Engineer: The target is an ATPase subunit-like protein of the ATP-dependent protease HslVU (ClpYQ) from Marinobacter lipolyticus, possibly just one domain of it. We start from a 63-residue minibinder.

Target sequence: MNNDLFEKATRLNETLFEQFSKAAEMQMDAFRRYADVTMEQAQKVSEVRDLEGLKAVTGDQAETLKSLSEQFSNDWKAWQDYFNETREQVRKVFEKAPEPDATPAKTTPKAAK

Starting binder: SKPAEVAAIYVNVATVTREAVDALERIKERGLTEDDEEEVAEILEDTRSFIRSAIKELAKLLQ

Folding the sequences together gives this model.
Amino acid sequence: MNNDLFEKATRLNETLFEQFSKAAEMQMDAFRRYADVTMEQAQKVSEVRDLEGLKAVTGDQAETLKSLSEQFSNDWKAWQDYFNETREQVRKVFEKAPEPDATPAKTTPKAAK
Amino acid sequence: SKPAEVAAIYVNVATVTREAVDALERIKERGLTEDDEEEVAEILEDTRSFIRSAIKELAKLLQ
Repeated sequence: MNNDLFEKATRLNETLFEQFSKAAEMQMDAFRRYADVTMEQAQKVSEVRDLEGLKAVTGDQAETLKSLSEQFSNDWKAWQDYFNETREQVRKVFEKAPEPDATPAKTTPKAAK
Repeated sequence: SKPAEVAAIYVNVATVTREAVDALERIKERGLTEDDEEEVAEILEDTRSFIRSAIKELAKLLQ
């Protein structure tokens, strides 16, 4: 309960920071590819001579960019949920001492976000 | 012209996205800390919001 639990929580906290750095790096790589694709699209659009061609080139690429952007957002959100949940569990291990003081005012709550 | 306006929107998206990556790289190089998580998330979310606005602008130009 005591030392072993605290040591596991400490290691998890250290691992969590490494995972944060890795998740951020993956998002940076995705954004870099996104920028490259978008710049190439700008060059293609500059060569278009009629409205129908402009709509065709831009429509396909905008849908692809939208899909990639949604994938980035979903991946980041899933990681943030995991990170926040894990960090809260670690915090509870180090704060498990709120002993049996509670009885009187069973109010609430969870104060902060 | 419309092609030039569309191209400018794409260039702005690429520029903002690269600047966001560069800012994140600078944070990482100086030593990423737990306090940086909020700043990193804000940069990513702002960039994503900019991209969505740019896509809407493209749709307006092509009506």

What is the site like?

Analyst: It is helical and rich in aromatic and aliphatic side chains, including target F20, M28, F31, Y34, L65 and W76, with polar residues among them. Both binder helices lie against it. Every structure and binding outcome here is a computed prediction, not an assay result. Each round mutates the parent sequence, the best design so far, which is replaced only when a variant beats it.

Engineer: Round 1 makes A7V, A14N, A41I and L62W. How does it fare?

Analyst: The calculation strongly disfavors it, and no reliable pose emerges. In the parent, binder A7 grazes target A42 and V45, while A14 sits against target A35, T38 and M39. On helix 2, A41 meets target W76, and L62 meets target L54, K55 and T58. Every replacement is larger, so crowding is plausible, but no single culprit can be named.

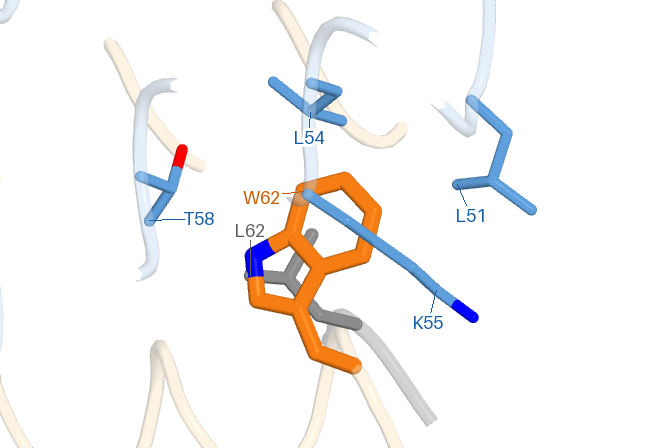
L62W laid onto the parent pose by target L54, K55 and T58, with the old side chain gray, the new one orange and target residues blue. Throughout, dashed lines are the polar contacts of just the one model drawn; only those that persist from model to model count as bonds in the text.

Engineer: What about Y10F alone in round 2?

Analyst: It is strongly disfavored, with no dependable pose. Binder Y10, on helix 1, lies across target T38, Q41, A42, V45, T58 and L65. Phenylalanine removes only the hydroxyl, which suggests the polar tip matters, although the parent shows no hydrogen bond from it.

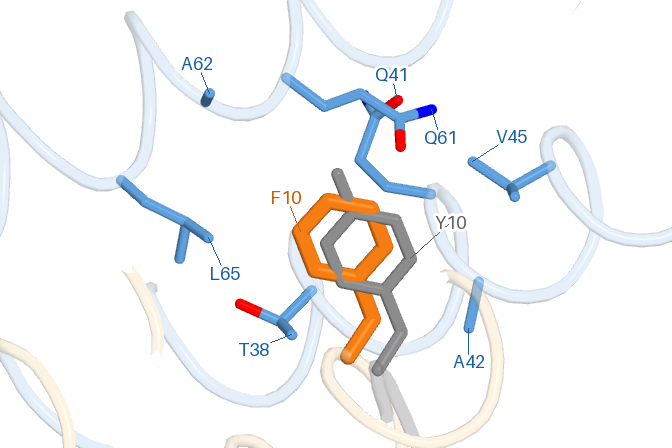
Y10F with target T38, Q41, A42, V45 and L65.

Engineer: Round 3 combines K2R, V21Y, L24E and E37L.

Analyst: The calculation comes down heavily against it and cannot place the binder with confidence. Binder K2 only brushes target L54, but V21 and L24 both cover target M28, and E37 rests on target F20 and F83 while hydrogen bonding to Q80. A charge beside the methionine, extra bulk or the lost bond could each contribute.

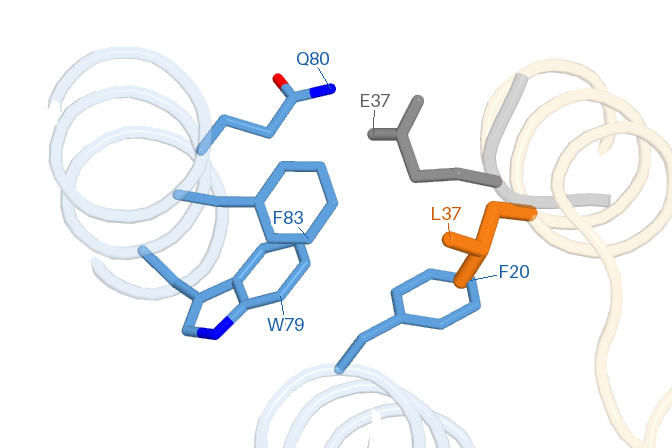
E37L laid onto the parent pose near target F20, Q80 and F83.

Engineer: And L44K in round 4?

Analyst: Strongly disfavored, without a credible pose. Binder L44, on helix 2, nestles against target Q27, F31 and W76. Lysine probably brings a charge into a largely aromatic pocket where it is hard to keep solvated.

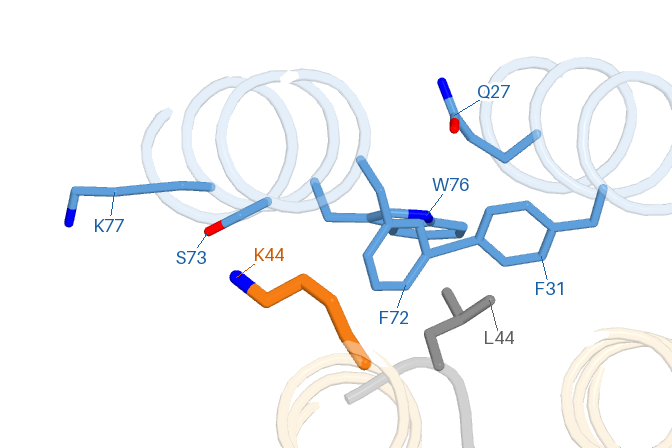
L44K with target Q27, F31 and W76.

Engineer: Round 5 tries A7P, Y10L, R18T and E37D.

Analyst: This set is heavily disfavored, and its pose is uncertain. It removes the broad ring of binder Y10 and the arginine that pairs with target D36, and shortens the side chain reaching target Q80. Proline may also distort helix 1. These effects cannot be separated.

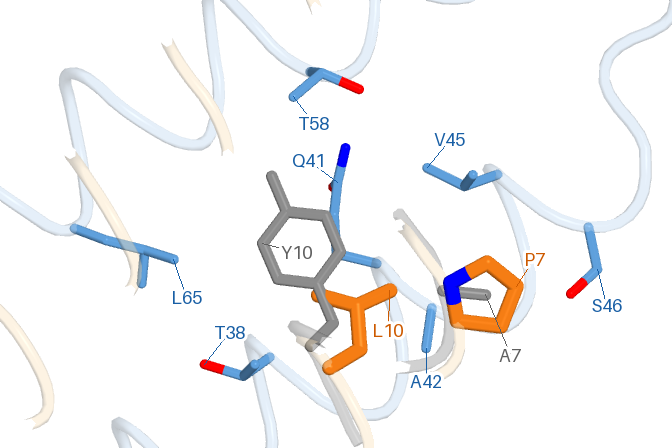
Y10L and A7P laid onto the parent pose near target T38, A42 and V45.

Engineer: How do V11K, E34K, A41E and L44R do in round 6?

Analyst: The calculation strongly disfavors them and finds no trustworthy pose. Charges replace binder V11, which touches target M39, and A41 and L44, which touch target W76. E34K also turns the salt-bridge partner of target R87 positive. L44R echoes the lysine result, though it is not isolated here.

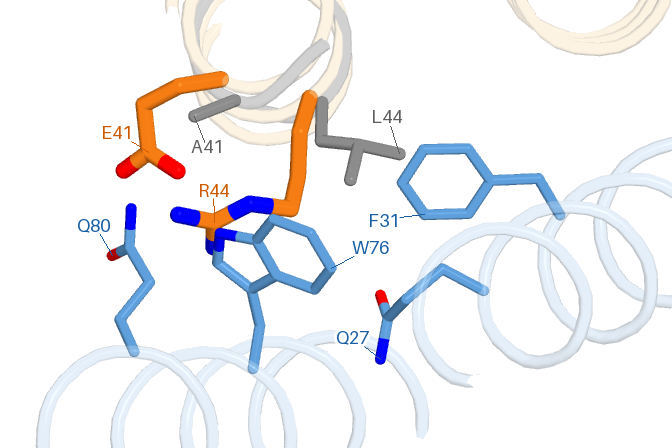
L44R and A41E laid onto the parent pose near target Q27, F31 and W76.

Engineer: Round 7 is P3L, near the start of helix 1.

Analyst: It is disfavored by the calculation. Leucine keeps proline's contact with target L54 and adds target V48. Elsewhere, binder R48 trades its hydrogen bond to target S73 for contact with F31 and W76, and binder L62 leaves target K55. The local contacts do not explain the decline.

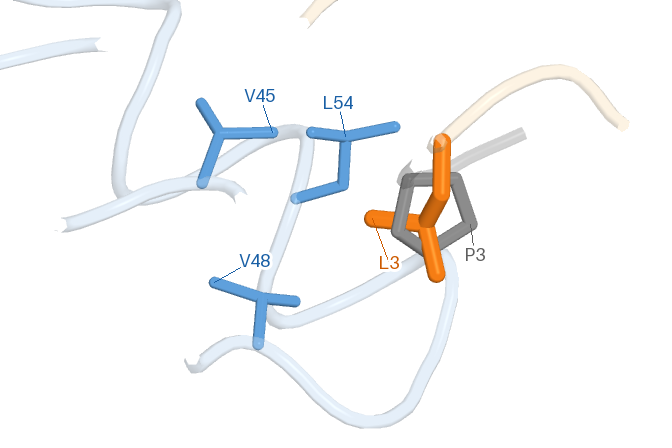
P3L with target V45, V48 and L54.

Engineer: What does V21I do in round 8?

Analyst: The calculation disfavors it. Valine touches target M28, F31 and R32, whereas isoleucine loses M28, so the longer branch may fit less well. Binder R48 again loses its bond to target S73, and new contacts elsewhere, including binder E34 bonding to target N13, do not compensate.

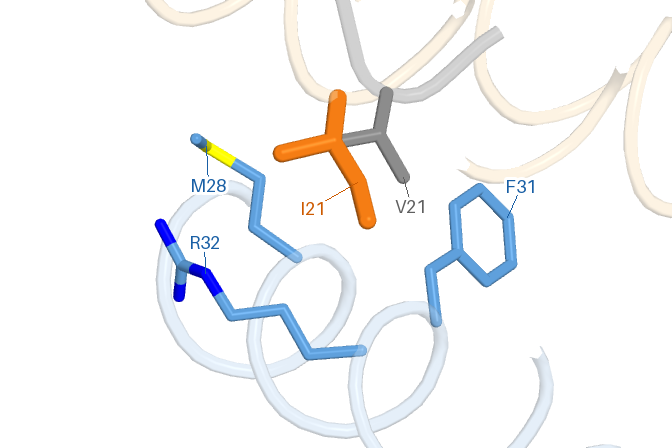
V21I with target M28, F31 and R32.

Engineer: Round 9 makes I51Y on helix 2.

Analyst: That is strongly disfavored, leaving no reliable pose. Binder I51 leans on target Y34, and a long, rigid tyrosine may not fit the space that a compact aliphatic side chain fills.

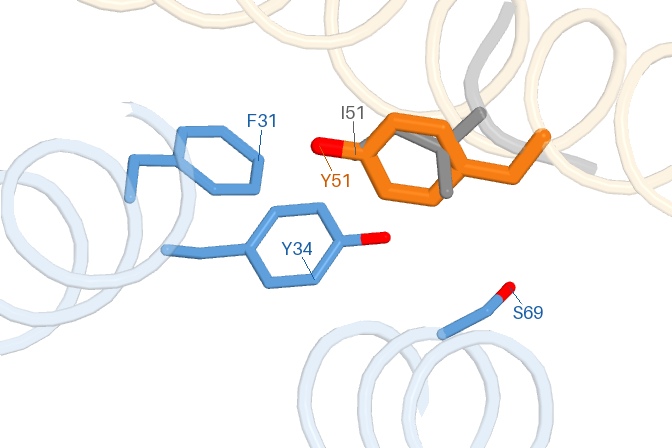
I51Y with target F31, Y34 and S69.

Engineer: And Y10R in round 10?

Analyst: The calculation weighs heavily against it, and the binder has no settled placement. Arginine offers a polar tip, but it is charged and flexible, probably a poor substitute for a ring lying over target T38, A42 and V45.

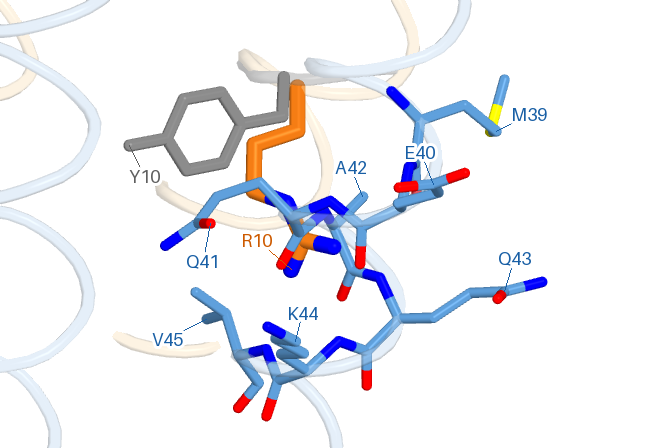
Y10R laid onto the parent pose near target Q41, A42 and V45.

Engineer: Round 11 joins Y10R with E37N, A41Y and E45N.

Analyst: Strongly disfavored too, with no convincing pose. The added mutations alter binder E37 at target F20 and Q80, A41 at target W76, and E45, which only grazes target Q80. Y10R alone already loses the pose, so we learn only that they do not rescue it.

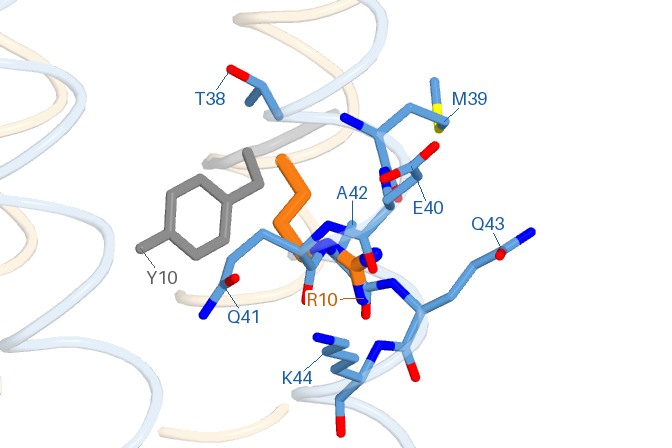
Y10R laid onto the parent pose near target T38, Q41 and A42.

Engineer: What happens with L44W in round 12?

Analyst: The calculation strongly disfavors it, again without a firm pose. Tryptophan is hydrophobic but much bulkier than the leucine between target F31 and W76. Taken with lysine, this suggests the pocket selects for size as well as nonpolar character.

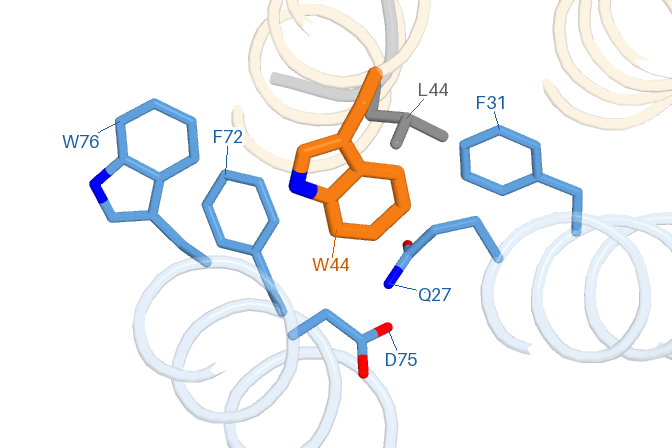
L44W with target Q27, F31 and W76.

Engineer: Round 13 is R48N, on helix 2.

Analyst: It is strongly favored by the calculation and becomes the parent sequence. Arginine touched and hydrogen bonded to target S73. Asparagine instead bonds to target Q27 and tucks against F31, F72 and W76. The pose shifts: binder A14's backbone bonds to target T38 and binder E34 to target N13, while helix 1 gives up some packing, including Y10 on target V45. A short, neutral amide plausibly lets helix 2 settle against the aromatic rings.

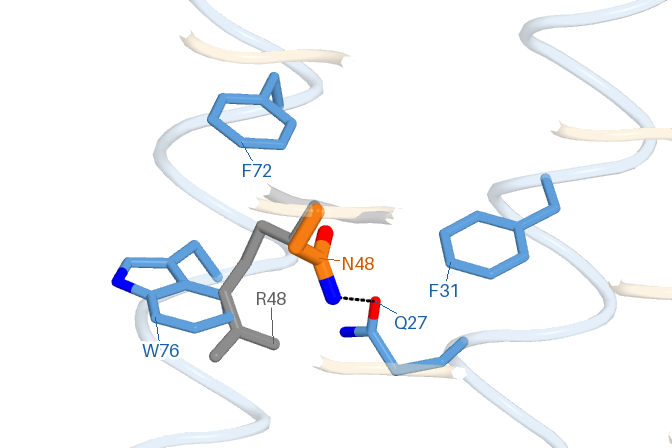
R48N with the old binder laid onto the new pose, beside target Q27, F31, F72 and W76.

Engineer: Round 14 adds Y10W, I51V, I55V and L58M to that parent.

Analyst: The calculation disfavors the combination. Tryptophan spreads over more of the target but lacks the hydrogen bond that binder Y10 now makes to target Q61. The pose moves, both shortened side chains leave target F72, and position 51 also leaves target F31 and Y34. Methionine loses leucine's contact with target L65. Weaker helix 2 packing may contribute, but nothing isolates it.

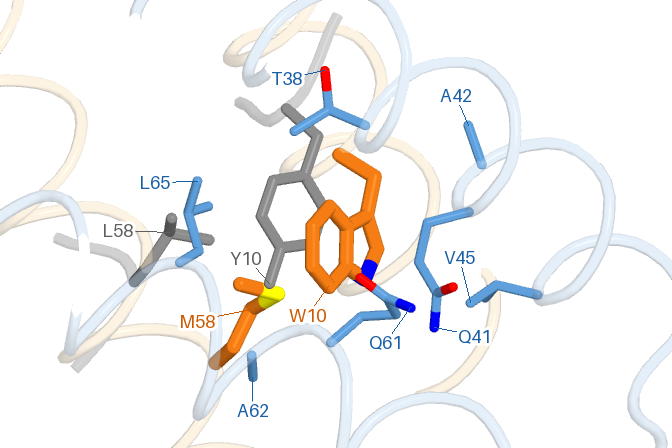
Y10W and L58M with target T38, Q41, Q61 and L65.

Engineer: How about S49A in round 15?

Analyst: The calculation is essentially indifferent, so the parent keeps serine. Neither side chain holds a steady contact with the target, which probably explains why the hydroxyl matters so little.

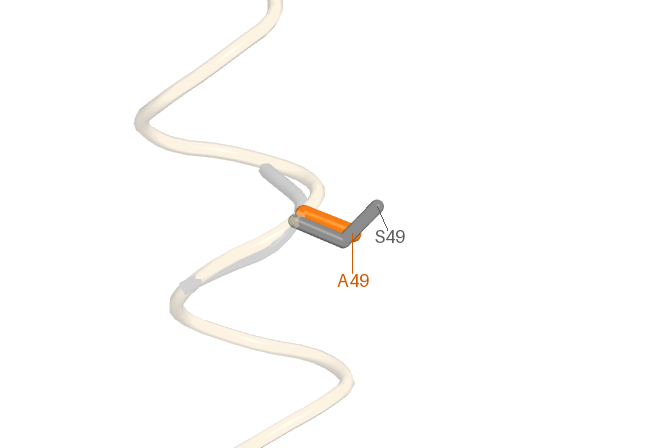
S49A, with no target residue close enough to draw.

Engineer: Round 16 tries N48V.

Analyst: It is strongly disfavored. Valine retains only target F72, losing F31, W76 and the hydrogen bond to Q27, and the pose shifts. Being smaller than arginine is evidently not enough, so asparagine's shape or polarity seems to matter.

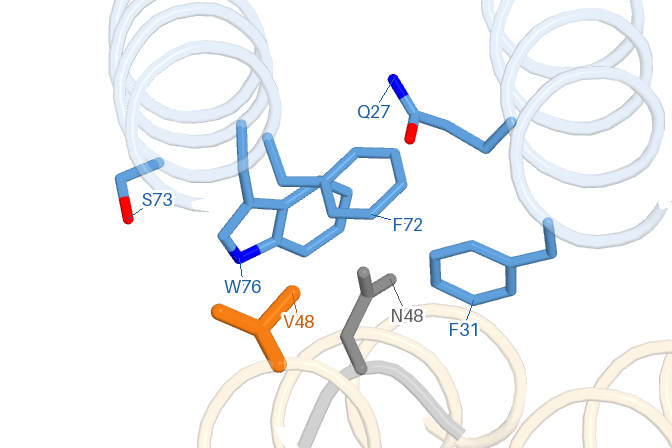
N48V with target Q27, F31, F72 and W76.

Engineer: What of A20F, E37Q, E38K and L62S in round 17?

Analyst: The calculation is strongly against them. In a shifted pose, binder position 20 moves from target F31 to F72, and position 37 from target F17 and F20 to F83. Serine touches target T58 where leucine covered Q61 and L65, and lysine makes no lasting contact. Binder Y10 also loses its bond to target Q61. The blame cannot be divided.

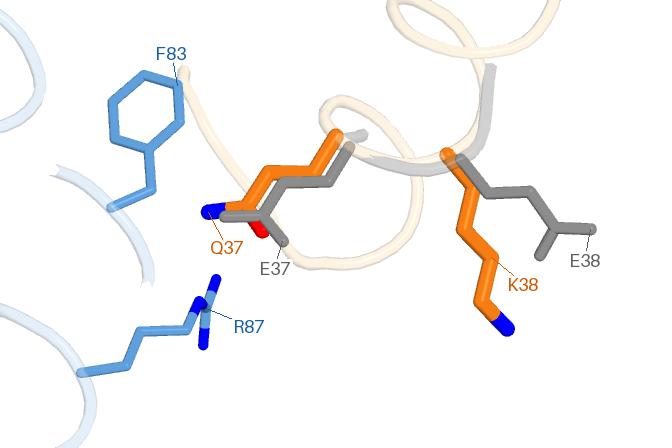
E37Q and E38K with the old binder laid onto the new pose, near target F83 and R87.

Engineer: Round 18 makes T17L, T47Y, R52Q and A59L.

Analyst: These are heavily disfavored. Binder L17 adds target A35 to its contacts, but Y47 only skims target F31, where threonine packed. Q52 trades arginine's contact with target F72 for a hydrogen bond to S69, and L59 remains peripheral. The pose shifts, and helix 1 loses its bonds to target Q61 and T38. Added bulk around target F31 is one possible cause.

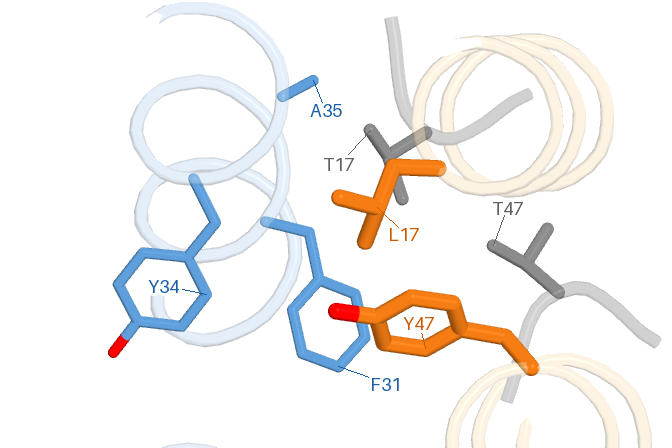
T17L and T47Y with target F31, Y34 and A35.

Engineer: Round 19 brings V6M, V21N, A41N and R52A.

Analyst: The calculation favors this set, and it becomes the parent sequence. Binder M6 keeps target V45 and reaches Q61. N21 stays against target M28 and F31 and hydrogen bonds to the M28 backbone. N41 bonds to target W79 and touches F83, while A52 preserves contact with target F72. Binder R18's salt bridge to target D36 and A14's bond to target T38 are lost. The amides may suit these spots by both packing and bonding, but no mutation earns credit alone.

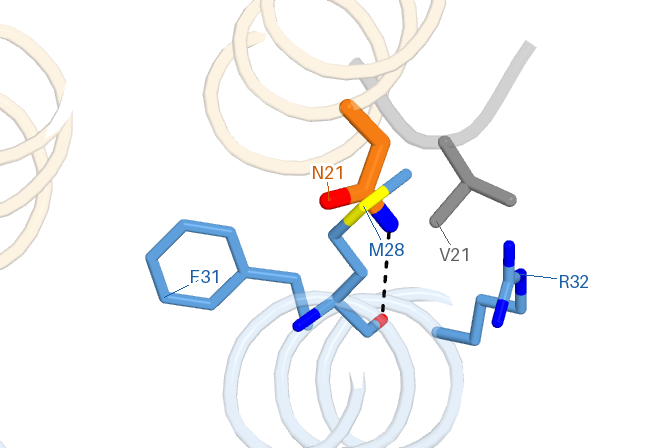
V21N with target M28, F31 and R32.

Engineer: Which design is best overall?

Analyst: That one, carrying R48N plus V6M, V21N, A41N and R52A. The calculation strongly favors it over the start and predicts its interface with confidence.

Final binder: SKPAEMAAIYVNVATVTREANDALERIKERGLTEDDEEEVNEILEDTNSFIASAIKELAKLLQ

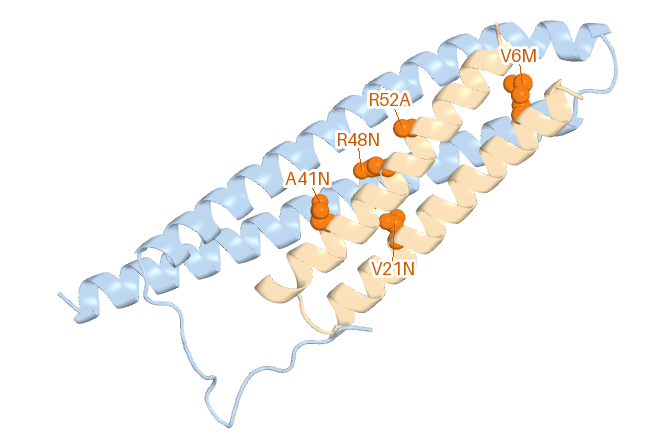
The final complex, with the target pale blue, the binder pale orange and side chains that differ from the start as orange spheres.

Engineer: So what does this target want from a binder?

Analyst: The predictions favor compact side chains around target F31, F72, W76 and W79. That means leucine at binder position 44, isoleucine at 51 and asparagine at 48, which still packs against the rings in the final model, although its bond to target Q27 no longer appears. On helix 1, they favor tyrosine at 10, with its ring on target T38, Q41 and A42 and a hydrogen bond to Q61. Binder T17, A20 and T47 also line target F31, and I55, L58 and L62 cover target L65. Asparagines at binder 21 and 41 supply hydrogen bonds, though they are supported only as part of a group.

The predictions argue against charge or a large ring at binder 44, tyrosine at 51, arginine or valine at 48, isoleucine at 21, and phenylalanine or arginine at 10. Extra hydrophobic contact does not by itself improve predicted binding, which seems to depend more on matching size and well-placed polar groups.